Mutating an antibody Fv against a Pedobacter DUF4263 protein

The target is a DUF4263 domain-containing protein from Pedobacter: MTIFEKIEKHQAERNYVKIKRDVGNKSYKLSHGYILDHSFDFILIIENDDFVFNGFQIFPIASIAKIRNNDYDQFFDGIMEQEGQKKLITIPHHIDLENWKTIFTSIKQTNLNCAIENENDDLFFFRIGEITKVKERSLKILNFDPAGYLDEEPTKIKYKEISAVSFDDNYTNTMSKYLRVRE

The starting Fv, with its heavy and light chains each numbered sequentially, is: VH: EVQLVESGGGLIQPGGSLRLSCSASEFTLSSYDMTWVRQAPGKGLEWVSIIIGGVLTFYADSVKGRFSISRDDSRNTLYLQMNSLRAEDTAVYYCARLSNKRRSGGSYNALDIWGQGTMVTVSS VL: QSALTQPPSASGSPGQSVTISCTGTRSNRLDPNYVSWYQQHPGKAPKLIISEASKRPSGVPARFSGSKSGNRASLTVSGLQTEDEADYYCSSIQYKTNEEVFGTGTKVTVL

Folding the sequences together gives this model.
């Protein structure tokens, strides 16, 4: 069964999955949760934090090395069912997954801040904040630091540098209510 | 001179409580994010807690649920309420100011002013 | 409790240079834009010597310099003097936890 066929299966069956992602230079990252939607090139999941949901993640299907749904994952999925959480496997936003430009255009229209990463250990970056402009091959984001201070200028991010995007998680939304400008 | 002075340390039995105070001189404490950092004898620095914007409080996992950071703007004083104390809480406790003054074109996230510390000993 | 990685010790003779590394972990990623360095003499409070990886506060001697690359930051003490004998800690504030994660500390000895 191909990776794409596994995406189709687990999305349709609403299965809990763990997704191993190759982010370059022998760096692997693990994503977990439920598949909400996909395109030919991108996948959208709802992420769990223990037994509750906490935001959405989008990443390229090309980065996926393995999709796991073993006996342990099925046991966890059963707990989520018993706890009444699986009825919450949904997204109240329209996200066009065709390419990074349509993805960021969609996220910008939600008026939510987002986090954008390169997860490769050597090329690492993390930027979080408001998408201010979406261009053909890049975007601009007004980053805030861990103390909630806005940067003075937006940061340009090229789409080819991006390994993952997340949004509508509790941390991002909470910090976004208390952002500050340095004097 | 810009200064932070901690007080309220002492000897306490396991399970006891203490409240540490940190008085600020020559600056308005409410204009800055404030931090508690501790150092066990012979050990390194360990972050304990921060109060950001007077609203958001965060704690190290080792103290979460037992310690509470707060401030009194009228007294220009930061507090750390420590409950259910354990032997591993034995340390010198420092209060420190997180810098929010900026240089043109940059951000600044450093503990620029430290107190001299107050010793907390948790022992039977 | 997680910490940033530093060598436990470093040494040099007066007038030489000493460089101390600070490396993030998978749990505590090092964002170079938020790296600070502190000097602590025995029995004293820590003192800020570098902020934002490379910026020196007013009153800190020019022989202290900092640099960054990827998940690593470095502090260099050039023209080493006897009063530079101290413990040195890096730190970085973390997203999500808002923790100021300190390095494990480096004891600098002046020979």
């Amino acid at each position: 069964m191909t990776i794409f066929e596994k995406i189709e299966k687990h999305q349709a069956e609403r299965n809990y999955v763990k997704i191993k992602r190759d982010v370059g230079n022998k760096s692997y990252k693990l994503s977990h949760g439920y598949i909400l939607d996909h395109s030919f090139d991108f996948i959208l999941i709802i992420e769990n934090d223990d037994f509750v949901f906490n935001g959405f993640q989008i990443f390229p299907i090309a980065s996926i090395a393995k999709i796991r749904n073993n006996d342990y994952d099925q046991f966890f999925d059963g707990i989520m069912e018993q706890e009444g959480q699986k009825k919450l496997i949904t997204i109240p936003h329209h996200i066009d997954l065709e390419n990074w430009k349509t993805i960021f255009t969609s996220i910008k229209q939600t008026n939510l801040n987002c986090a954008i990463e390169n997860e490769n250990d050597d090329l690492f970056f993390f930027r979080i904040g408001e998408i201010t402009k979406v261009k053909e091959r890049s975007l601009k984001i007004l980053n805030f630091d861990p103390a909630g201070y806005l940067d003075e200028e937006p940061t340009k991010i090229k789409y080819k540098e991006i390994s993952a995007v997340s949004f509508d998680d509790n941390y991002t939304n909470t910090m976004s209510k208390y952002l500050r400008v340095r004097e | 001179e810009v200064q932070l002075v901690e007080s309220g340390g002492g000897l306490i039995q396991p399970g006891g409580s203490l409240r540490l105070s940190c008085s600020a001189s020559e600056f308005t404490l409410s204009s800055y994010d404030m931090t508690w950092v501790r150092q066990a004898p012979g050990k390194g620095l360990e972050w304990v807690s921060i109060i950001i914007g007077g609203v958001l409080t965060f704690y190290a996992d080792s103290v979460k649920g037992r310690f509470s950071i707060s401030r009194d703007d009228s007294r220009n004083t930061l507090y750390l309420q420590m409950n259910s104390l354990r032997a591993e809480d034995t340390a010198v406790y420092y209060c420190a100011r997180l810098s929010n003054k900026r240089r043109s074109g940059g951000s600044y996230n450093a503990l620029d002013i430290w107190g001299q510390g107050t010793m907390v000993t948790v022992s039977s | 409790q997680s910490a940033l990685t530093q060598p436990p010790s470093a040494s040099g003779s007066p007038g030489q240079s000493v460089t101390i590394s600070c490396t993030g972990t998978r749990s505590n990623r090092l964002d170079p834009n938020y790296v600070s360095w502190y000097q602590q003499h025995p029995g004293k409070a820590p003192k800020l010597i570098i902020s934002e990886a490379s910026k020196r506060p007013s009153g800190v001697p020019a022989r202290f310099s900092g640099s960054k690359s990827g998940n690593r930051a470095s502090l260099t003490v050039s023209g080493l003097q006897t009063e530079d004998e101290a413990d040195y800690y890096c730190s970085s504030i973390q997203y999500k936890t808002n923790e100021e994660v300190f390095g494990t500390g480096t004891k600098v000895t002046v020979l």

Every structure and every effect on binding described here is predicted by computation, not measured.

The first mutant changes light R to K at position 29, where the arginine rests against target F124. Predicted binding is essentially unchanged, and the starting design remains the current lead. The lysine keeps the F124 contact and forms a salt bridge with target D121, but also lies near target K29, so attraction and repulsion may cancel.

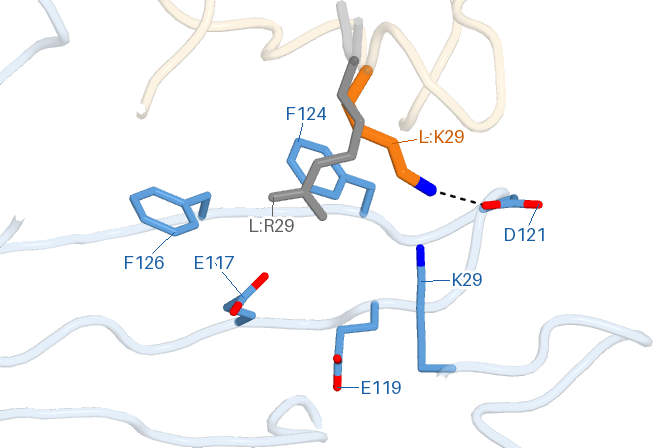
Light R29K is shown near target K29, D121 and F124, with the old side chain gray, the new one orange and target residues blue. Each close-up shows one of several predicted models, with close polar atoms joined by dashes; some don't hold up in repeat predictions, and the text doesn't count them.

Next, heavy D to Y at position 33 accompanies light Y to R at position 95. The aspartate forms a salt bridge with target R180, while the tyrosine touches target F126, I128, D145, P146 and Y171 and hydrogen-bonds to the F144 backbone. The predicted effect is strongly negative. Heavy Y33 touches target A147 and R180 without a complementary charge, and light R95 gives up I128, D145 and Y171. The pose shifts, and salt bridges to target E152 and D121 disappear. Either mutation could be responsible.

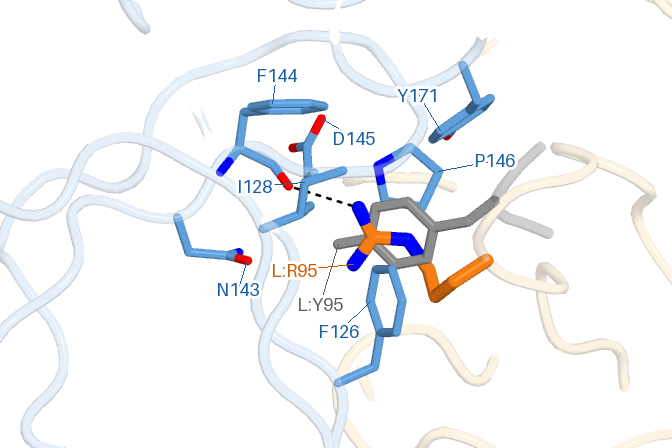
Light Y95R is shown with target F126, I128, P146 and Y171.

Heavy I to E at position 52 replaces a side chain that only grazes target A147 and R180. The score is about level with the current lead, which stays. The glutamate settles against A147 without pairing with R180. Elsewhere, heavy K101 gains a salt bridge to target E183 and light R26 loses its own to D121, perhaps an even trade.

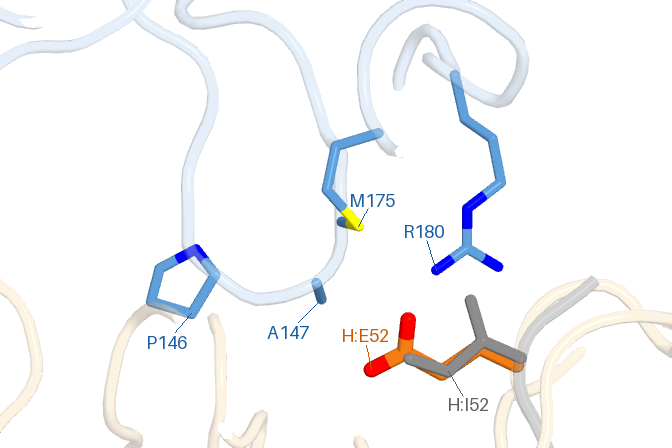
Heavy I52E is shown with target A147 and R180.

Two heavy mutations follow together: D to W at position 33, the partner of target R180, and I to V at position 52, on the fringe of A147 and R180. A large loss is predicted. The tryptophan lies against both target residues, while the valine makes no lasting contact. Despite some new interactions elsewhere, contacts with target Y178 and the P146 backbone are lost. The missing salt bridge to R180 is a plausible cause, though neither mutation is tested alone.

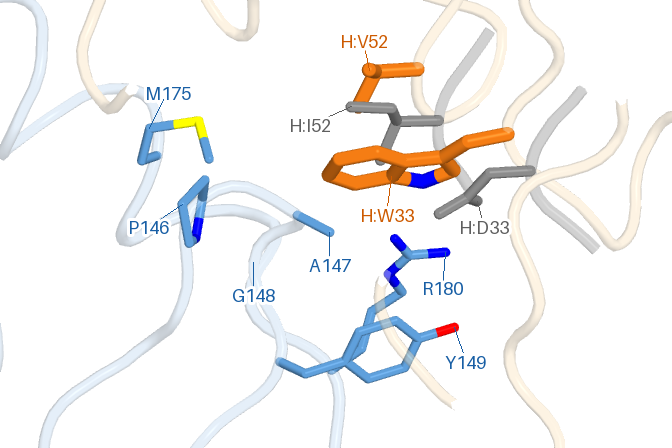
Heavy D33W and I52V are shown with target A147, Y149 and R180.

In heavy CDR3, G to A at position 105 adds a methyl group to a residue that just brushes target E152. This mutant is predicted to bind more tightly and becomes the current lead. The alanine has no persistent target contact, but its neighbors rearrange: the heavy R103 backbone hydrogen-bonds to E152 and heavy Y108 to target D151, while the heavy R102 salt bridge and some contacts with target Y149 and Y178 lapse. Alanine permits fewer backbone conformations than glycine, so the benefit may come from loop shape.

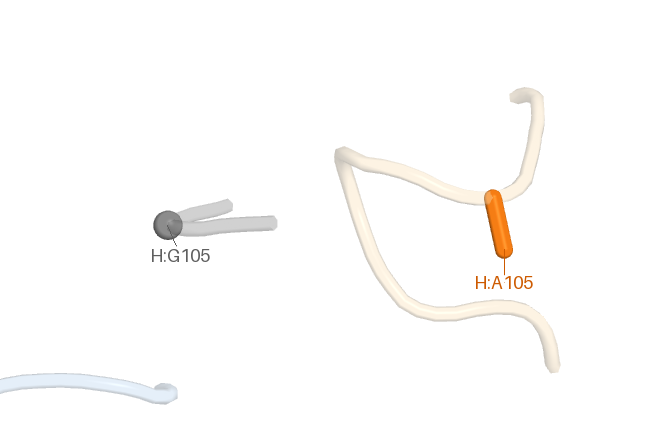
Heavy G105A is shown with the old binder laid onto the new pose and no target residue close enough to draw.

Heavy Y to F at position 108 is combined with light N to Y at position 98. Heavy Y108 hydrogen-bonds to target D151 and leans on R182, and light N98 hydrogen-bonds to the target P146 backbone. The pair is expected to reduce affinity and is dropped. The phenylalanine stays against R182 and the new tyrosine touches target P146 and M175, but both hydrogen bonds are gone. The added packing apparently fails to compensate, and the cost cannot be assigned to one site.

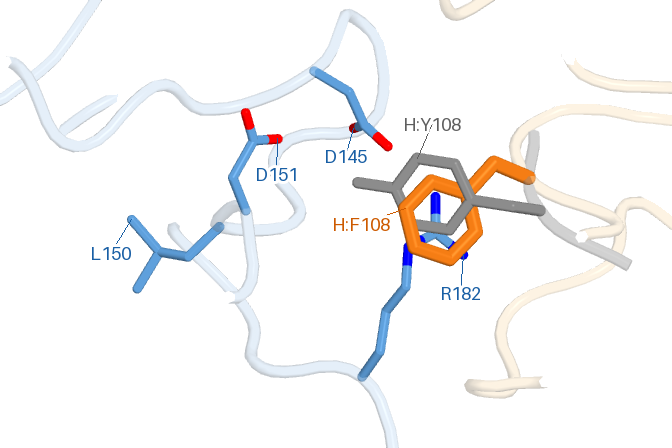
Heavy Y108F is shown with target D151 and R182.

Heavy N to S at position 100 alters a residue linked backbone to backbone with target E183. The result is inferior by the score. The serine backbone bonds to target R182 instead, heavy S99 loses its bond to that residue, and heavy R102 leaves E152 and R182. Although heavy R103 gains a salt bridge with E152, the asparagine seems to support a better arrangement of the loop.

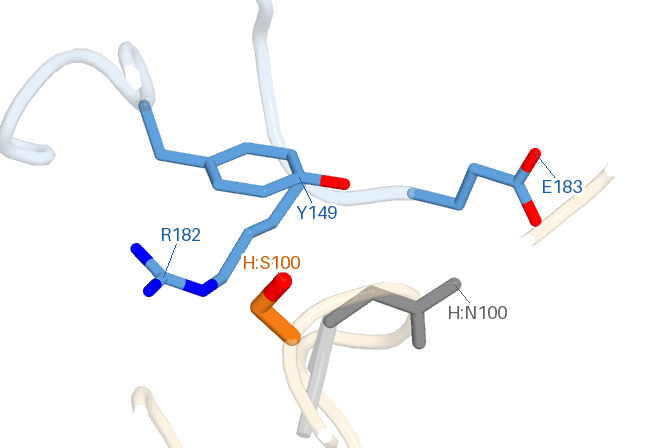
Heavy N100S is shown with target Y149, R182 and E183.

At heavy position 109, N to D puts a charge on a side chain that hydrogen-bonds to both target D145 and R182. Binding is predicted to be weaker. The aspartate forms a salt bridge with R182 but sits close to the like charge of D145. A neutral amide can donate to one and accept from the other, which probably suits this spot better.

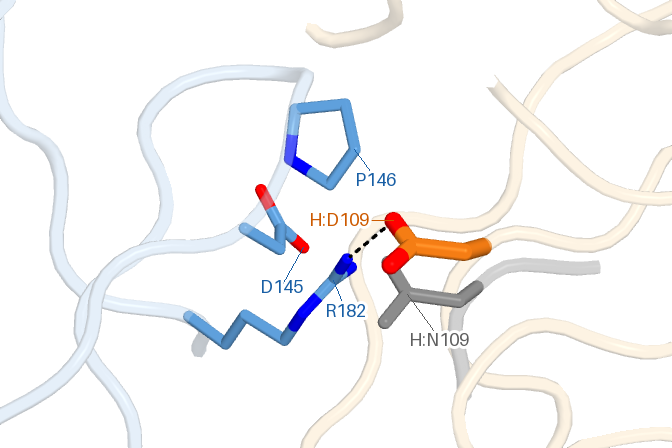
Heavy N109D is shown with target D145, P146 and R182.

Heavy R to P at position 102 replaces a residue that lies along target E152, R182 and E183 and hydrogen-bonds to the E183 backbone. The predicted effect is negative. Proline scarcely reaches E183, and neighboring heavy R103 loses its backbone bond to E152. Shorter reach and a constrained backbone are both likely contributors.

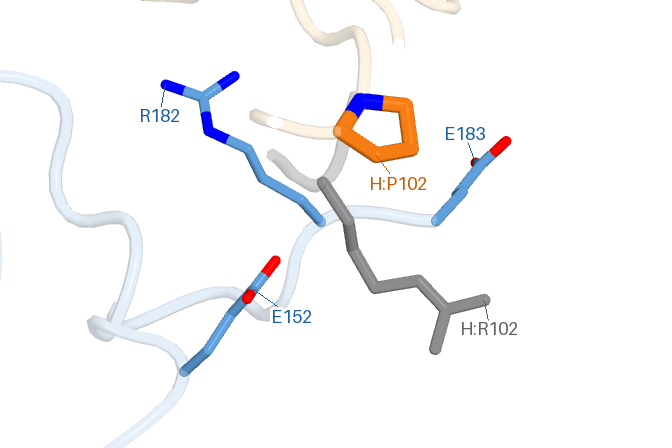
Heavy R102P is shown with target E152, R182 and E183.

The next mutant has heavy Y to S at position 108, where the tyrosine bonds to target D151 and rests on R182. It is superior by the score and takes over as the current lead. Serine gives up D151 but hydrogen-bonds to R182 while staying against it, and light R26 regains its salt bridge with target D121. The ring is evidently dispensable, and a short hydroxyl side chain may be better placed to engage the arginine.

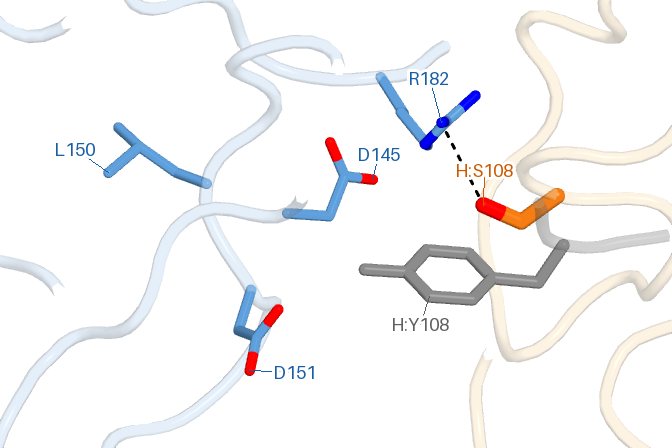
Heavy Y108S is shown with target D151 and R182.

Light R to Y at position 26 exchanges that salt-bridge partner of target D121 for an aromatic residue. The mutation brings a predicted loss. The tyrosine touches target K29 instead, and the distant heavy CDR3 trades contacts, with heavy S99 and R102 both leaving target R182. Losing the charge pair may matter, although it vanished without a net penalty in the heavy I52E mutant.

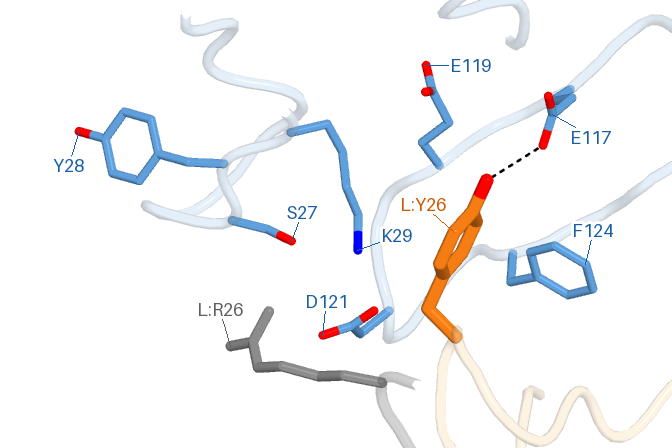
Light R26Y is shown with target K29, D121 and F124.

Heavy G to A at position 53 comes with light I to L at position 93. The glycine is in marginal contact with target R180, and the isoleucine sits against target P146. Together the mutations are expected to enhance affinity, and both pass into the current lead. The alanine now rests on R180, while the leucine preserves the P146 contact. A closer nonpolar fit at either site could explain the gain.

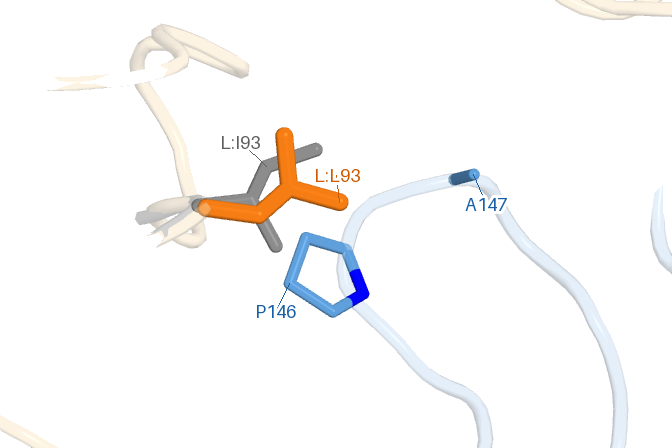
Light I93L is shown with target P146 and A147.

Light R to K at position 29 returns, now with light S to T at position 54. Here the arginine touches target F124 and holds D121 through both a salt bridge and a hydrogen bond to its backbone, while the serine makes no regular target contact. The predicted effect is neutral, so the current lead stands. Lysine loses the backbone bond but keeps the salt bridge and F124, and threonine stays clear of the target. Either long, basic side chain appears adequate at position 29.

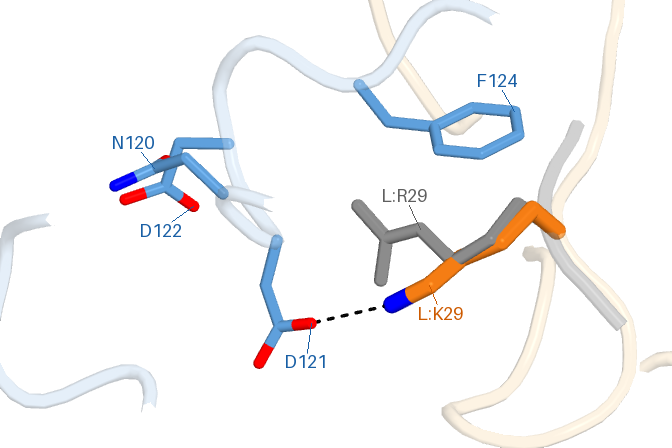
Light R29K is shown with target D121 and F124.

Light Y to V at position 95 changes a residue nestled among target F126, I128, F144, D145, P146 and Y171, with hydrogen bonds to N143 and the F144 backbone. This mutant is predicted to bind far more weakly. Valine retains only F126 and P146, plus a bond from its backbone to Y171, and new contacts between light N98 and Y171 do not make up the difference. It is probably too short to fill the site, and it has no hydroxyl. Light Y95R may therefore have contributed to the earlier large predicted loss.

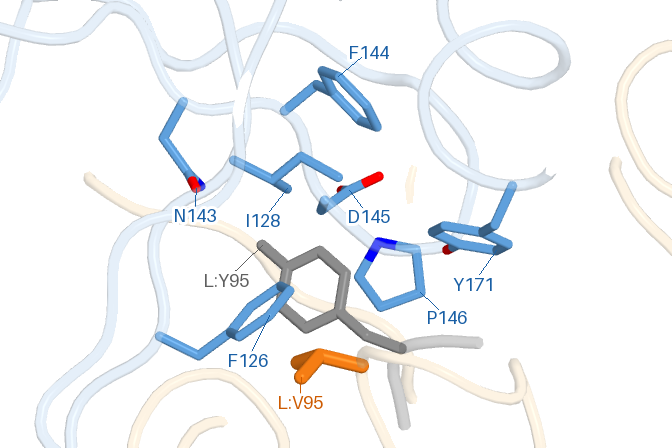
Light Y95V is shown with target F126, I128, N143, F144 and Y171.

In light CDR1, D to V at position 31 is paired with Y to G at position 34. The aspartate forms a salt bridge with target R127, and the tyrosine hydrogen-bonds to target N143 and lies against D145 and P146. Predicted affinity hardly moves, and neither mutation is kept. Glycine loses the tyrosine's contacts, but valine reaches P146, light L93 touches target A147, and heavy N109 bonds to target R182. These gains may offset the losses, so neither original residue is shown to be dispensable alone.

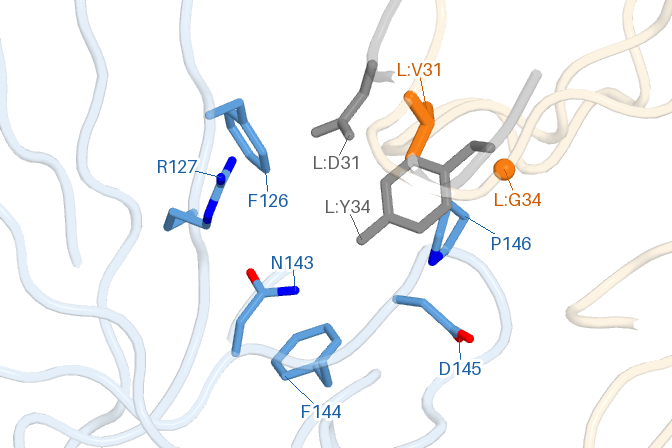
Light Y34G and D31V are shown with target R127, N143, D145 and P146.

Light Y to W at position 95 tests a larger ring where the tyrosine lies between target F126, I128, P146 and Y171 and bonds to N143 and F144. The mutant is inferior by the score, though less so than the valine one. Tryptophan keeps F126, I128, D145 and P146 but loses the hydrogen bonds and the contacts with F144 and Y171. Aromatic bulk seems to supply only part of what tyrosine offers.

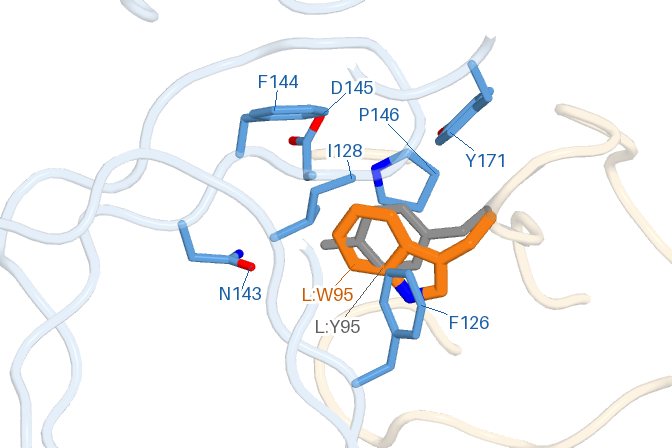
Light Y95W is shown with target F126, I128, N143, F144 and P146.

The best design overall carries heavy G53A, G105A and Y108S and light I93L. It is far superior to the start by the score, and its interface is predicted with confidence: VH: EVQLVESGGGLIQPGGSLRLSCSASEFTLSSYDMTWVRQAPGKGLEWVSIIIAGVLTFYADSVKGRFSISRDDSRNTLYLQMNSLRAEDTAVYYCARLSNKRRSAGSSNALDIWGQGTMVTVSS VL: QSALTQPPSASGSPGQSVTISCTGTRSNRLDPNYVSWYQQHPGKAPKLIISEASKRPSGVPARFSGSKSGNRASLTVSGLQTEDEADYYCSSLQYKTNEEVFGTGTKVTVL

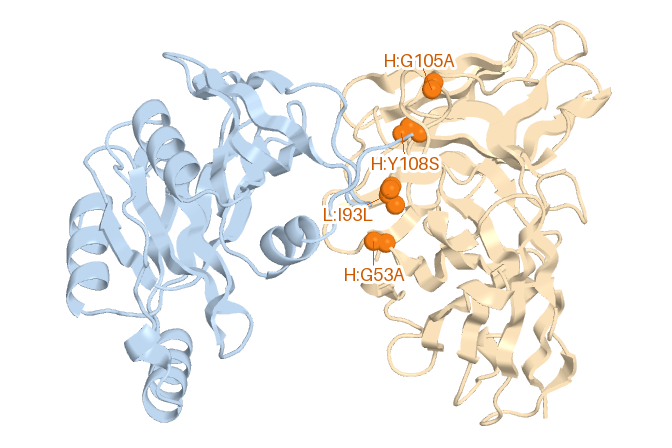
The whole final complex is shown with the target pale blue, the binder pale orange and the side chains that differ from the start as orange spheres.

The predictions favor, most clearly, tyrosine at light 95, with its ring in the largely hydrophobic site around target F126, I128, P146 and Y171 and its hydrogen bonds to N143 and F144. Beside it, leucine at light 93 covers target P146. Near target D121, they favor arginine at light 26 and either arginine or lysine at light 29.

On the heavy chain, the predictions favor aspartate at 33 against target R180, with alanine at 53 alongside, although the evidence for both comes from paired mutations. Heavy V55 and L56 cover target Y178 but are untested. Heavy CDR3 engages target D145, E152, R182 and E183, and scores best with asparagine at 100, arginine at 102, alanine at 105, serine at 108 and a neutral amide at 109. The changes to avoid are replacing light Y95, placing an acid beside target D145, putting proline at heavy 102 and, more tentatively, trading the charge at heavy 33 or light 26 for an aromatic ring.